User: The target is a carrier domain-containing protein from Flavobacteriaceae.

Target sequence: MFSFFENKKEKESSSSNEKSSLDIVKELVLRINEDIDTDKIKPEELLENLGLDSIKFMDILLSLEDILGMELEYFIEEIELSEIVRVEDLVNTIDKLKS

Starting nanobody, numbered sequentially: QVQLQESGGGLVQAGGSLRLSCAASGSTSRIVIMGWYRQAPGKQRELVAHSDIFGRTDYADSVKGRFTISRDNAKNTVYLQMNSLKPEDTAVYYCNAEVYLGRGNSVDYWGQGTQVTVSS

Modelled complex:
């Protein structure tokens, strides 16, 4: 019962109890591209420099379904994909979709 | 389940211009690449241009500087502006969409094609 909820809490708990959209992006990028240096995942970094092609980026969008509680087809219309160039653009997009 | 509808083909004199359009419908949220291929009589289908979800483009050498692909994500539509047309550009032009299925797999969908004829 609470062990499932506690596992999620432990994953988020330490100094990052207030999981930010940047932290969400870091986790998603690492899941898709496990070998990337986490120090490279910073707001000003270009997404293409993180090895994210269109396939991997679509994986990130699909992973957001659980976080946002809605299916891709409903939130994709709120996203201008051509304007998402840097990590911070994706972070801001997630912040907007969460509000 | 993606359906592609081309338009804009026709007859044009050498040196002229045409603009092709391709509207995607159906389950379009997972389209990762849209582009144009062409096939002249007796030849194999060849890539002309494609655009990914970030707007990055790639062109066949034979059309660089003359053709421009663009994409309107709000309309799920891709365009091919064809300038300085040559008789060699005569072909059936096919719209293509690559749709992501998950787990690194994708599938291609094709339109029915639109004829472009360039007369000298």
């Amino acid at each position: 019962m609470f062990s499932f909820f506690e596992n999620k809490k432990e994953k988020e708990s330490s100094s990052s109890n207030e999981k930010s959209s940047l932290d969400i992006v870091k986790e998603l990028v690492l899941r898709i591209n496990e070998d990337i240096d986490t120090d490279k995942i910073k707001p000003e970094e270009l997404l293409e420099n993180l090895g994210l092609d269109s396939i991997k980026f679509m994986d990130i969008l699909l992973s957001l379904e659980d976080i946002l509680g809605m299916e891709l087809e409903y939130f994709i219309e709120e996203i201008e994909l051509s304007e998402i160039v840097r990590v911070e653009d994706l972070v801001n997009t997630i912040d907007k979709l969460k509000s | 389940q993606v359906q592609l509808q081309e338009s804009g083909g026709g007859l044009v004199q050498a040196g002229g211009s045409l603009r092709l359009s391709c509207a995607a419908s159906g389950s379009t949220s997972r389209i990762v690449i849209m582009g144009w291929y062409r096939q002249a009589p007796g030849k194999q289908r060849e890539l002309v241009a494609h655009s990914d979800i970030f707007g990055r483009t790639d062109y066949a050498d034979s059309v660089k500087g003359r053709f421009t692909i663009s994409r309107d994500n709000a309309k799920n539509t891709v365009y091919l502006q064809m300038n300085s047309l040559k008789p060699e550009d005569t072909a059936v032009y096919y719209c293509n969409a690559e749709v992501y299925l998950g787990r690194g797999n994708s599938v291609d969908y094709w339109g029915q094609g639109t004829q472009v004829t360039v007369s000298s």

Every structure and effect here comes from comparing computed models, not from measurement.

How does the S29R+R56K variant stack up against the starting binder on predicted binding?

Model: Ahead of it, so it becomes the parent. In CDR1, S29 lay against the target's L72 and E73. The longer R29 reaches I76, forms a salt bridge with E77 and hydrogen-bonds to the I79 backbone. In CDR2, K56 gives up the arginine's salt bridge to the target's E48. The new CDR1 contacts probably outweigh that loss, though the binder also gains hydrogen bonds to the target's S82 and D59.

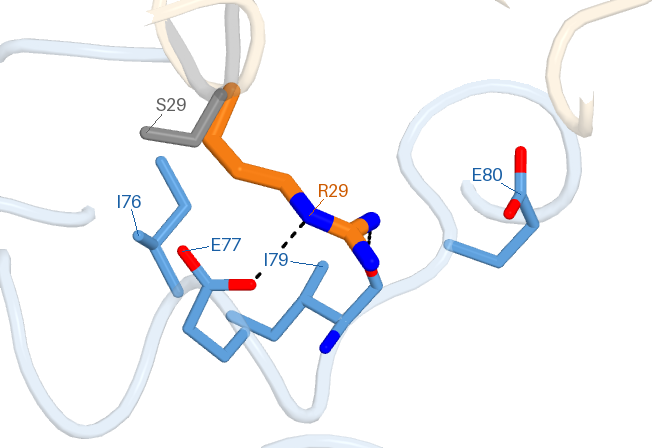
S29R near the target's I76, E77 and I79, with the old binder overlaid on the new pose: old side chain gray, new one orange, target residues blue. Dashes in these pictures mark polar contacts in a single prediction; only those that persist from model to model count as bonds in the text.

User: In what direction, if any, would R29K+V32I+I53E+G104S move predicted binding?

Model: Downward, so the parent stays. K29 loses the salt bridge to the target's E77 and the packing on I76. E53 hydrogen-bonds to the target's S54 but leaves F57, a hydrophobic surface ill suited to a carboxylate. These losses may outweigh I32 reaching the target's I55 and S104 adding a hydrogen bond to D59.

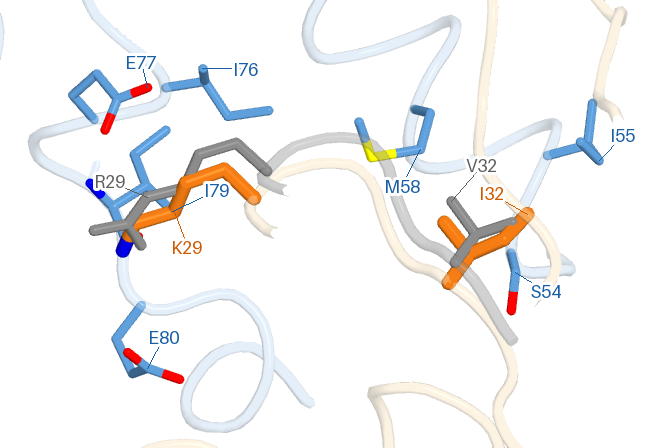
R29K and V32I with the target's S54, I55, M58, I76 and E77.

User: Does R30N+F54L help or hurt in the model?

Model: It hurts badly, and no reliable pose emerges. The binder's R30 only grazed the target, whereas F54 rested on the target's L47, D53 and F57. Losing that broad ring is the likelier cause, but the two are not tested apart.

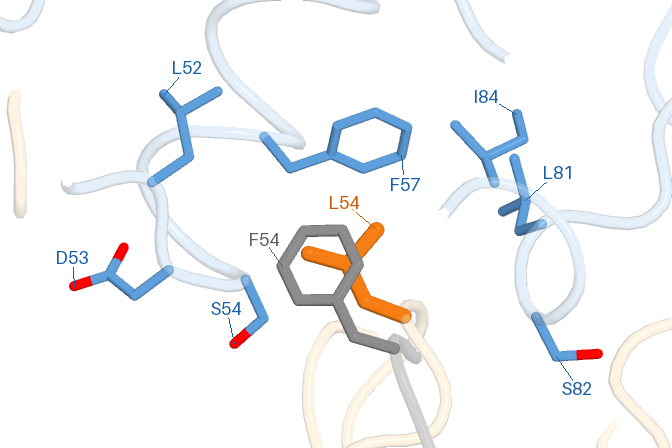
F54L beside the target's L52, D53 and F57.

User: Is my colleague right that F54Y+R103P should bind more poorly than the parent?

Model: No, it is predicted to bind more strongly and is the new parent. Y54 keeps the ring against the target's L47 and F57, adds E48 and V85, and hydrogen-bonds to the L52 backbone, as its new hydroxyl would allow. In CDR3, P103 trades a backbone hydrogen bond to the target's D59 for packing on L62. Either substitution could contribute.

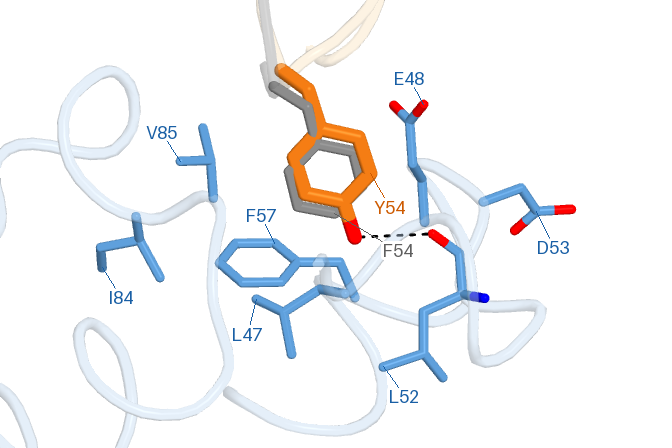
F54Y among the target's L47, E48, L52, F57 and V85.

User: Is predicted binding diminished in the Y100H+G104V variant?

Model: Yes, severely, and the model cannot place it with confidence. Y100 covered the target's I55, M58 and D59 and hydrogen-bonded to D59, while the G104 backbone also bonded to D59. Histidine offers less reach, and a branched valine may distort the loop.

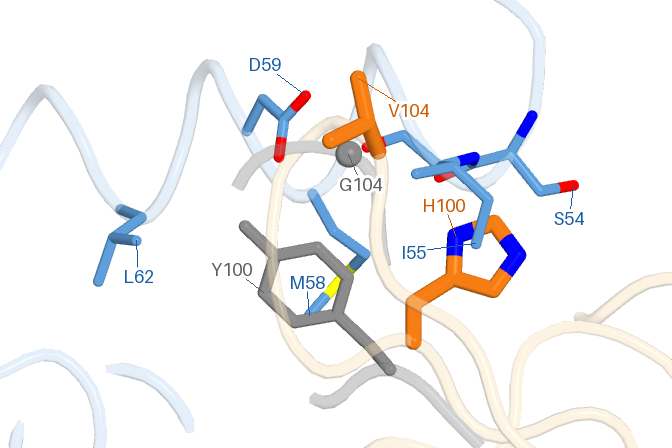
Y100H and G104V overlaid on the parent's pose, near the target's I55, M58 and D59.

User: Is modelled binding worse or better with D52Y+I53Y+Y54N+G104M?

Model: Far worse, with no dependable pose. Replacing D52 removes a like charge near the target's E48. But the variant also loses the Y54 ring, puts a bulkier residue where I53 fitted against the target's S54, F57 and M58, and replaces G104. The blame cannot be apportioned.

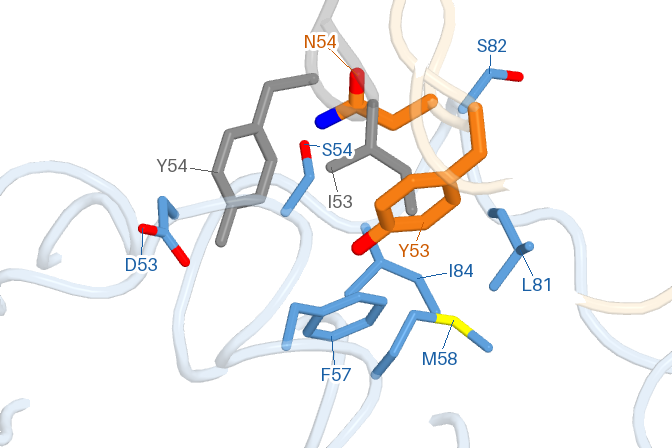
I53Y and Y54N near the target's S54, F57 and M58.

User: How does I53L+Y54H+E98D+P103Y compare with the parent on predicted binding?

Model: Roughly level, so the parent is kept. L53 packs on the same target residues as isoleucine, without its backbone hydrogen bond. H54 holds the target's F57 and V85 and bonds to the I84 backbone instead of L52. Y103 touches the target's L62 and restores a backbone bond to D59, while D98 makes no lasting contact. Gains and losses seem to cancel.

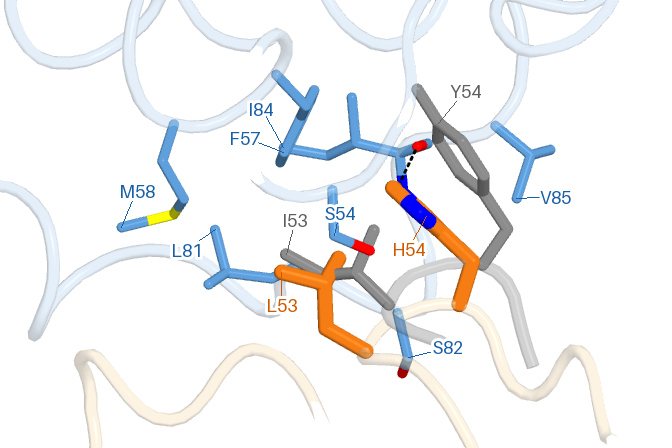
Y54H and I53L with the target's S54, F57, M58, I84 and V85.

User: Which way, if at all, would Y54F+V107E shift predicted binding?

Model: Downward. Without the hydroxyl, F54 loses the hydrogen bond to the target's L52 backbone, along with the packing on E48 and V85. Binder position 107 has no steady contact either way, so the tyrosine probably accounts for the difference.

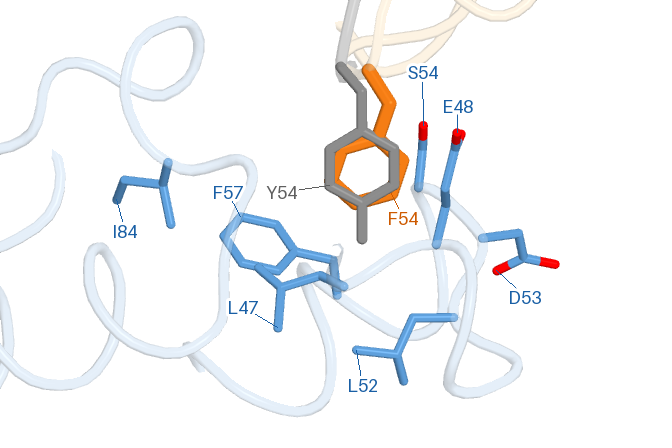
Y54F beside the target's L47, E48, L52 and F57.

User: Is V32W+D52Y+I53H+S106F expected to help or hurt?

Model: To hurt greatly; the binder finds no convincing placement. V32 and I53 sat against the target's S54 and M58, and S106 brushed I55. Adding several rings around this stretch of helix plausibly overcrowds it.

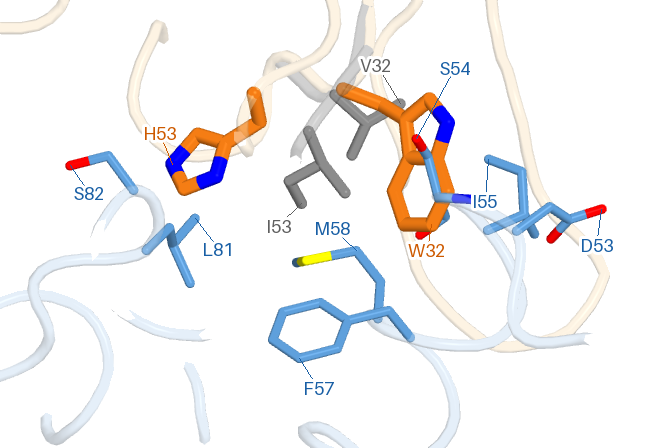
V32W and I53H overlaid on the parent's pose, near the target's S54, I55, F57 and M58.

User: My colleague expects R30F+V32I+I33V+G102P to bind more poorly than the parent. Do the predictions agree?

Model: No, they favor it, and it becomes the parent. R30 only skimmed the target's L72, but F30 settles on M58, L72, E73 and I76, a largely hydrophobic patch suited to an aromatic ring. I32 extends to the target's I55, and P102 takes over the L62 contact from P103. V33 draws back from the target's S54. The added nonpolar packing is the likely benefit.

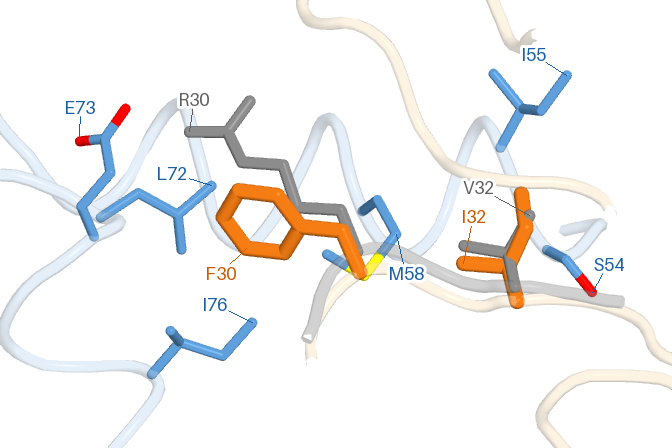
V32I and R30F against the target's I55, M58, L72, E73 and I76.

User: Does I32V+Y54Q diminish predicted binding?

Model: Yes. V32 no longer reaches the target's I55. Q54 keeps F57 and bonds to the I84 backbone, but loses L47, E48, V85 and the bond to L52. The binder's I53 also slips off the target's S54 and M58. A flexible amide seems a poor stand-in for the ring, though the valine may share the blame.

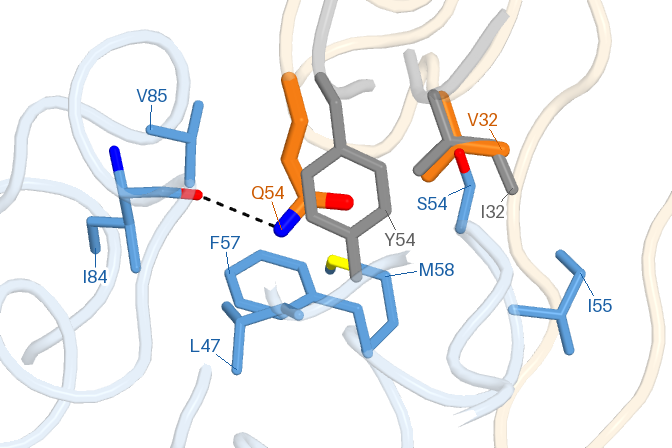
Y54Q and I32V with the target's L47, I55, F57, I84 and V85.

User: Is predicted binding worse or better with N105Y+S106W?

Model: Much worse, and the pose becomes uncertain. The binder's N105 grazed the target's I55 and S106 rested on it. There may be no room for large aromatics here, which would fit the earlier variant containing S106F.

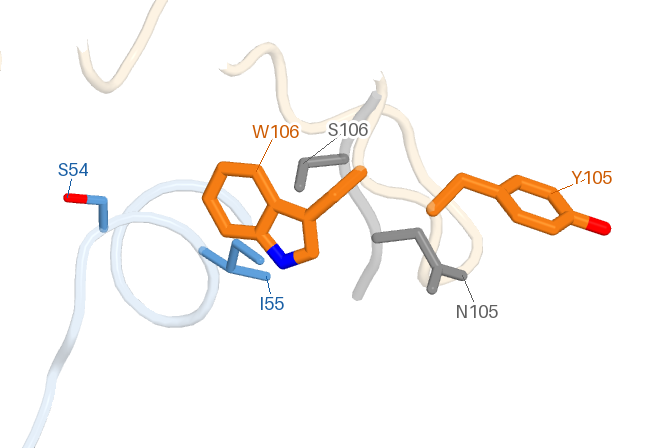
S106W and N105Y overlaid on the parent's pose, beside the target's S54 and I55.

User: How does R29S+I32V stack up against the parent in the model?

Model: Far behind it, with no trustworthy pose. Serine is too short and uncharged to replace R29's packing on the target's I76 and its salt bridge to E77, and valine shortens the side chain that reached I55. Weakening both CDR1 contacts at once may be too much.

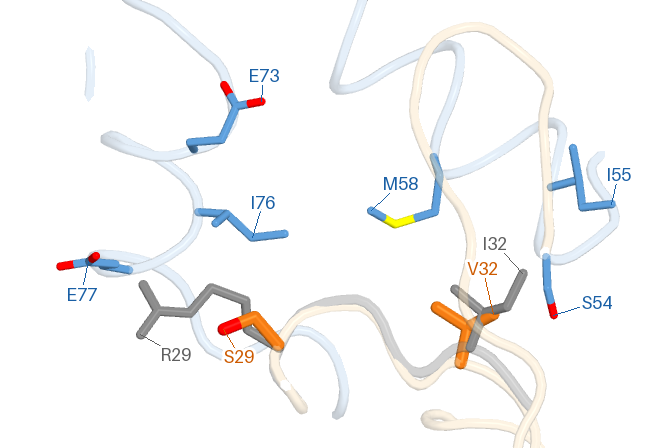
R29S and I32V overlaid on the parent's pose, near the target's I55, I76 and E77.

User: In what direction would F30M+K56G move predicted binding, if any?

Model: Sharply downward, leaving the binder without a settled position. Methionine is hydrophobic but may not fill the target's M58, L72 and I76 patch as the flat F30 ring does. K56 hardly touched the target's E48, although glycine there could loosen CDR2.

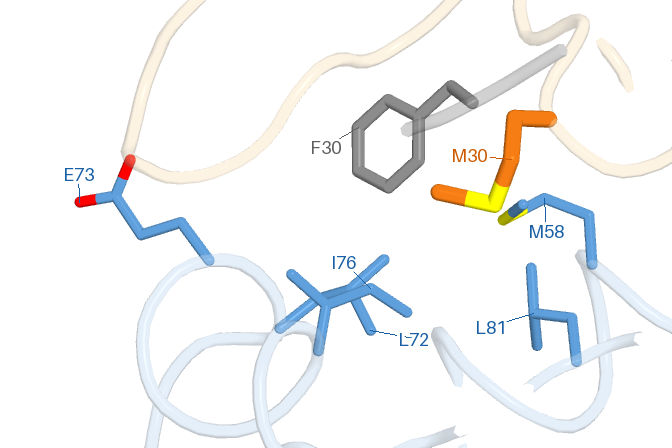
F30M among the target's M58, L72, E73 and I76.

User: Does I32V+P103R help or hurt predicted binding?

Model: It hurts a great deal, and no firm pose is found. I32 packed on the target's S54, I55 and M58, while P103 only brushed D59 and L62. Both replacements were present in earlier parents that docked well, so the contacts do not explain so large a drop.

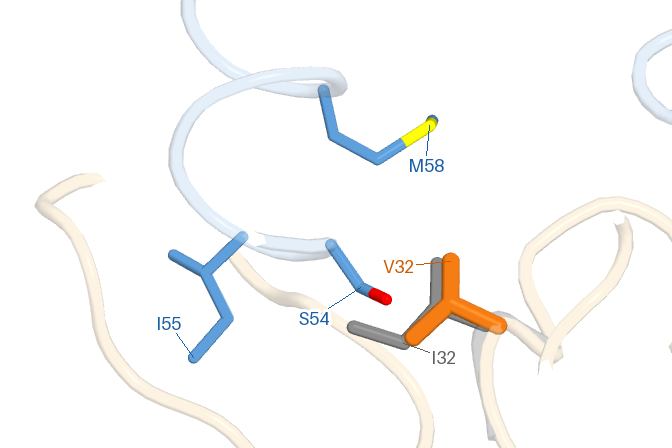
I32V overlaid on the parent's pose, beside the target's S54, I55 and M58.

User: Is it true, as my colleague thinks, that V33G+M34R+E98Q+V107E is predicted to bind more poorly than the parent?

Model: No, its predicted binding is stronger, making it the parent. G33 loses a faint touch on the target's S54, Q98 grazes I55 as glutamate did, and R34 and E107 make no steady contact. The contacts do not account for the gain. Since V107E appears here too, Y54F looks still likelier as the cause of the earlier decline.

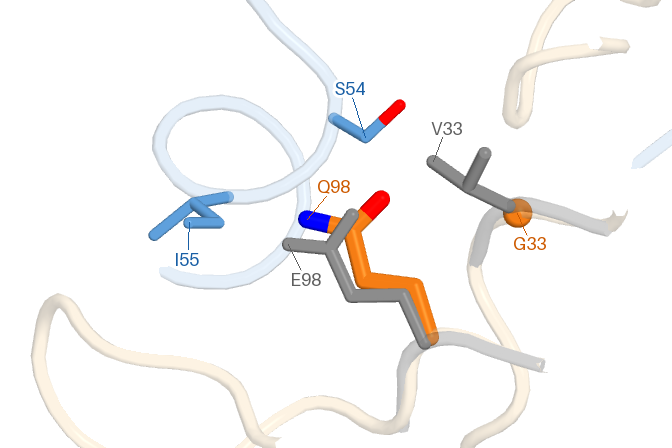
E98Q and V33G near the target's S54 and I55.

User: Is modelled binding diminished with P103R+N105T?

Model: Yes, diminished. R103 skims the target's D59 and L62, and T105 skims I55, just as their predecessors did. However, the neighboring P102 loses its packing on the target's L62. P103 may help by holding the loop in shape.

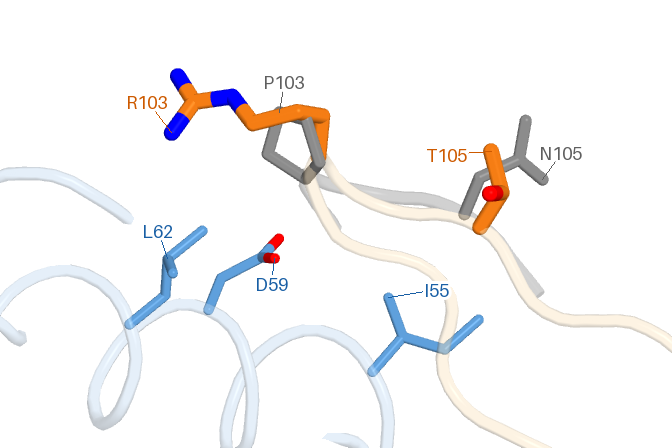
P103R and N105T near the target's I55, D59 and L62.

User: Is binding expected to be worse or better with K56N+G104K?

Model: Worse. N56 gains a hydrogen bond to the target's E48, but K104 loses glycine's backbone bond to D59 and forms no salt bridge in return. The binder's Y54 also comes off the target's F57. Glycine may suit this turn best, although serine kept the backbone bond earlier.

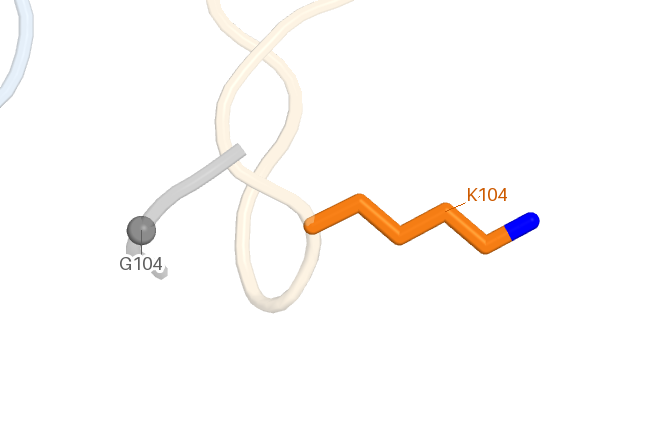
G104K with the old binder overlaid on the new pose, and no target residue near enough to draw.

User: Which design is best overall, and what does this target want?

Model: The best carries forward S29R+R56K, F54Y+R103P, R30F+V32I+I33V+G102P and V33G+M34R+E98Q+V107E. It is predicted to bind far better than the start, with a confidently modelled interface.

Final sequence: QVQLQESGGGLVQAGGSLRLSCAASGSTRFIIGRGWYRQAPGKQRELVAHSDIYGKTDYADSVKGRFTISRDNAKNTVYLQMNSLKPEDTAVYYCNAQVYLPPGNSEDYWGQGTQVTVSS

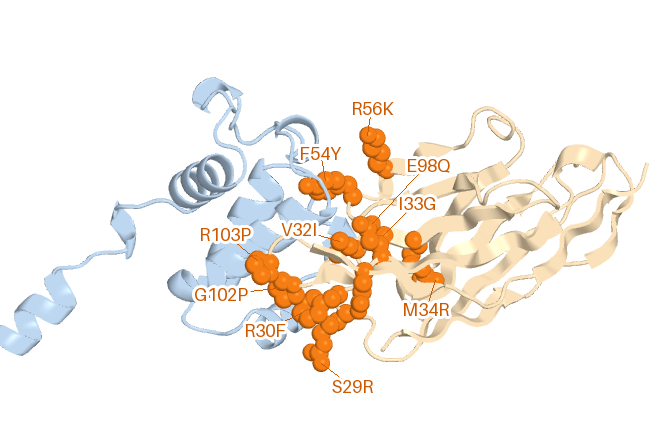
The final complex, with the target pale blue, the binder pale orange and side chains that differ from the start as orange spheres.

The predictions favor nonpolar packing around the target's I55, F57 and M58, edged with polar contacts. In CDR1, that means arginine at 29 for the target's E77, an aromatic ring at 30 for M58, L72 and I76, and isoleucine at 32 to reach I55.

In CDR2, they favor an aliphatic residue at 53 against the target's F57 and M58, and a ring that can hydrogen-bond at 54. Tyrosine has the best support, while histidine is tolerated alongside other substitutions.

In CDR3, they favor Y100 and the G104 backbone bonding to the target's D59, P102 on L62 with P103 beside it, and a small residue at 106.

They disfavor shortening binder residues 29 or 32, removing the rings at 30 or 54, replacing G104, and adding large aromatics at 32, 53, 105 or 106. Since every variant combines substitutions, each of these preferences remains an inference.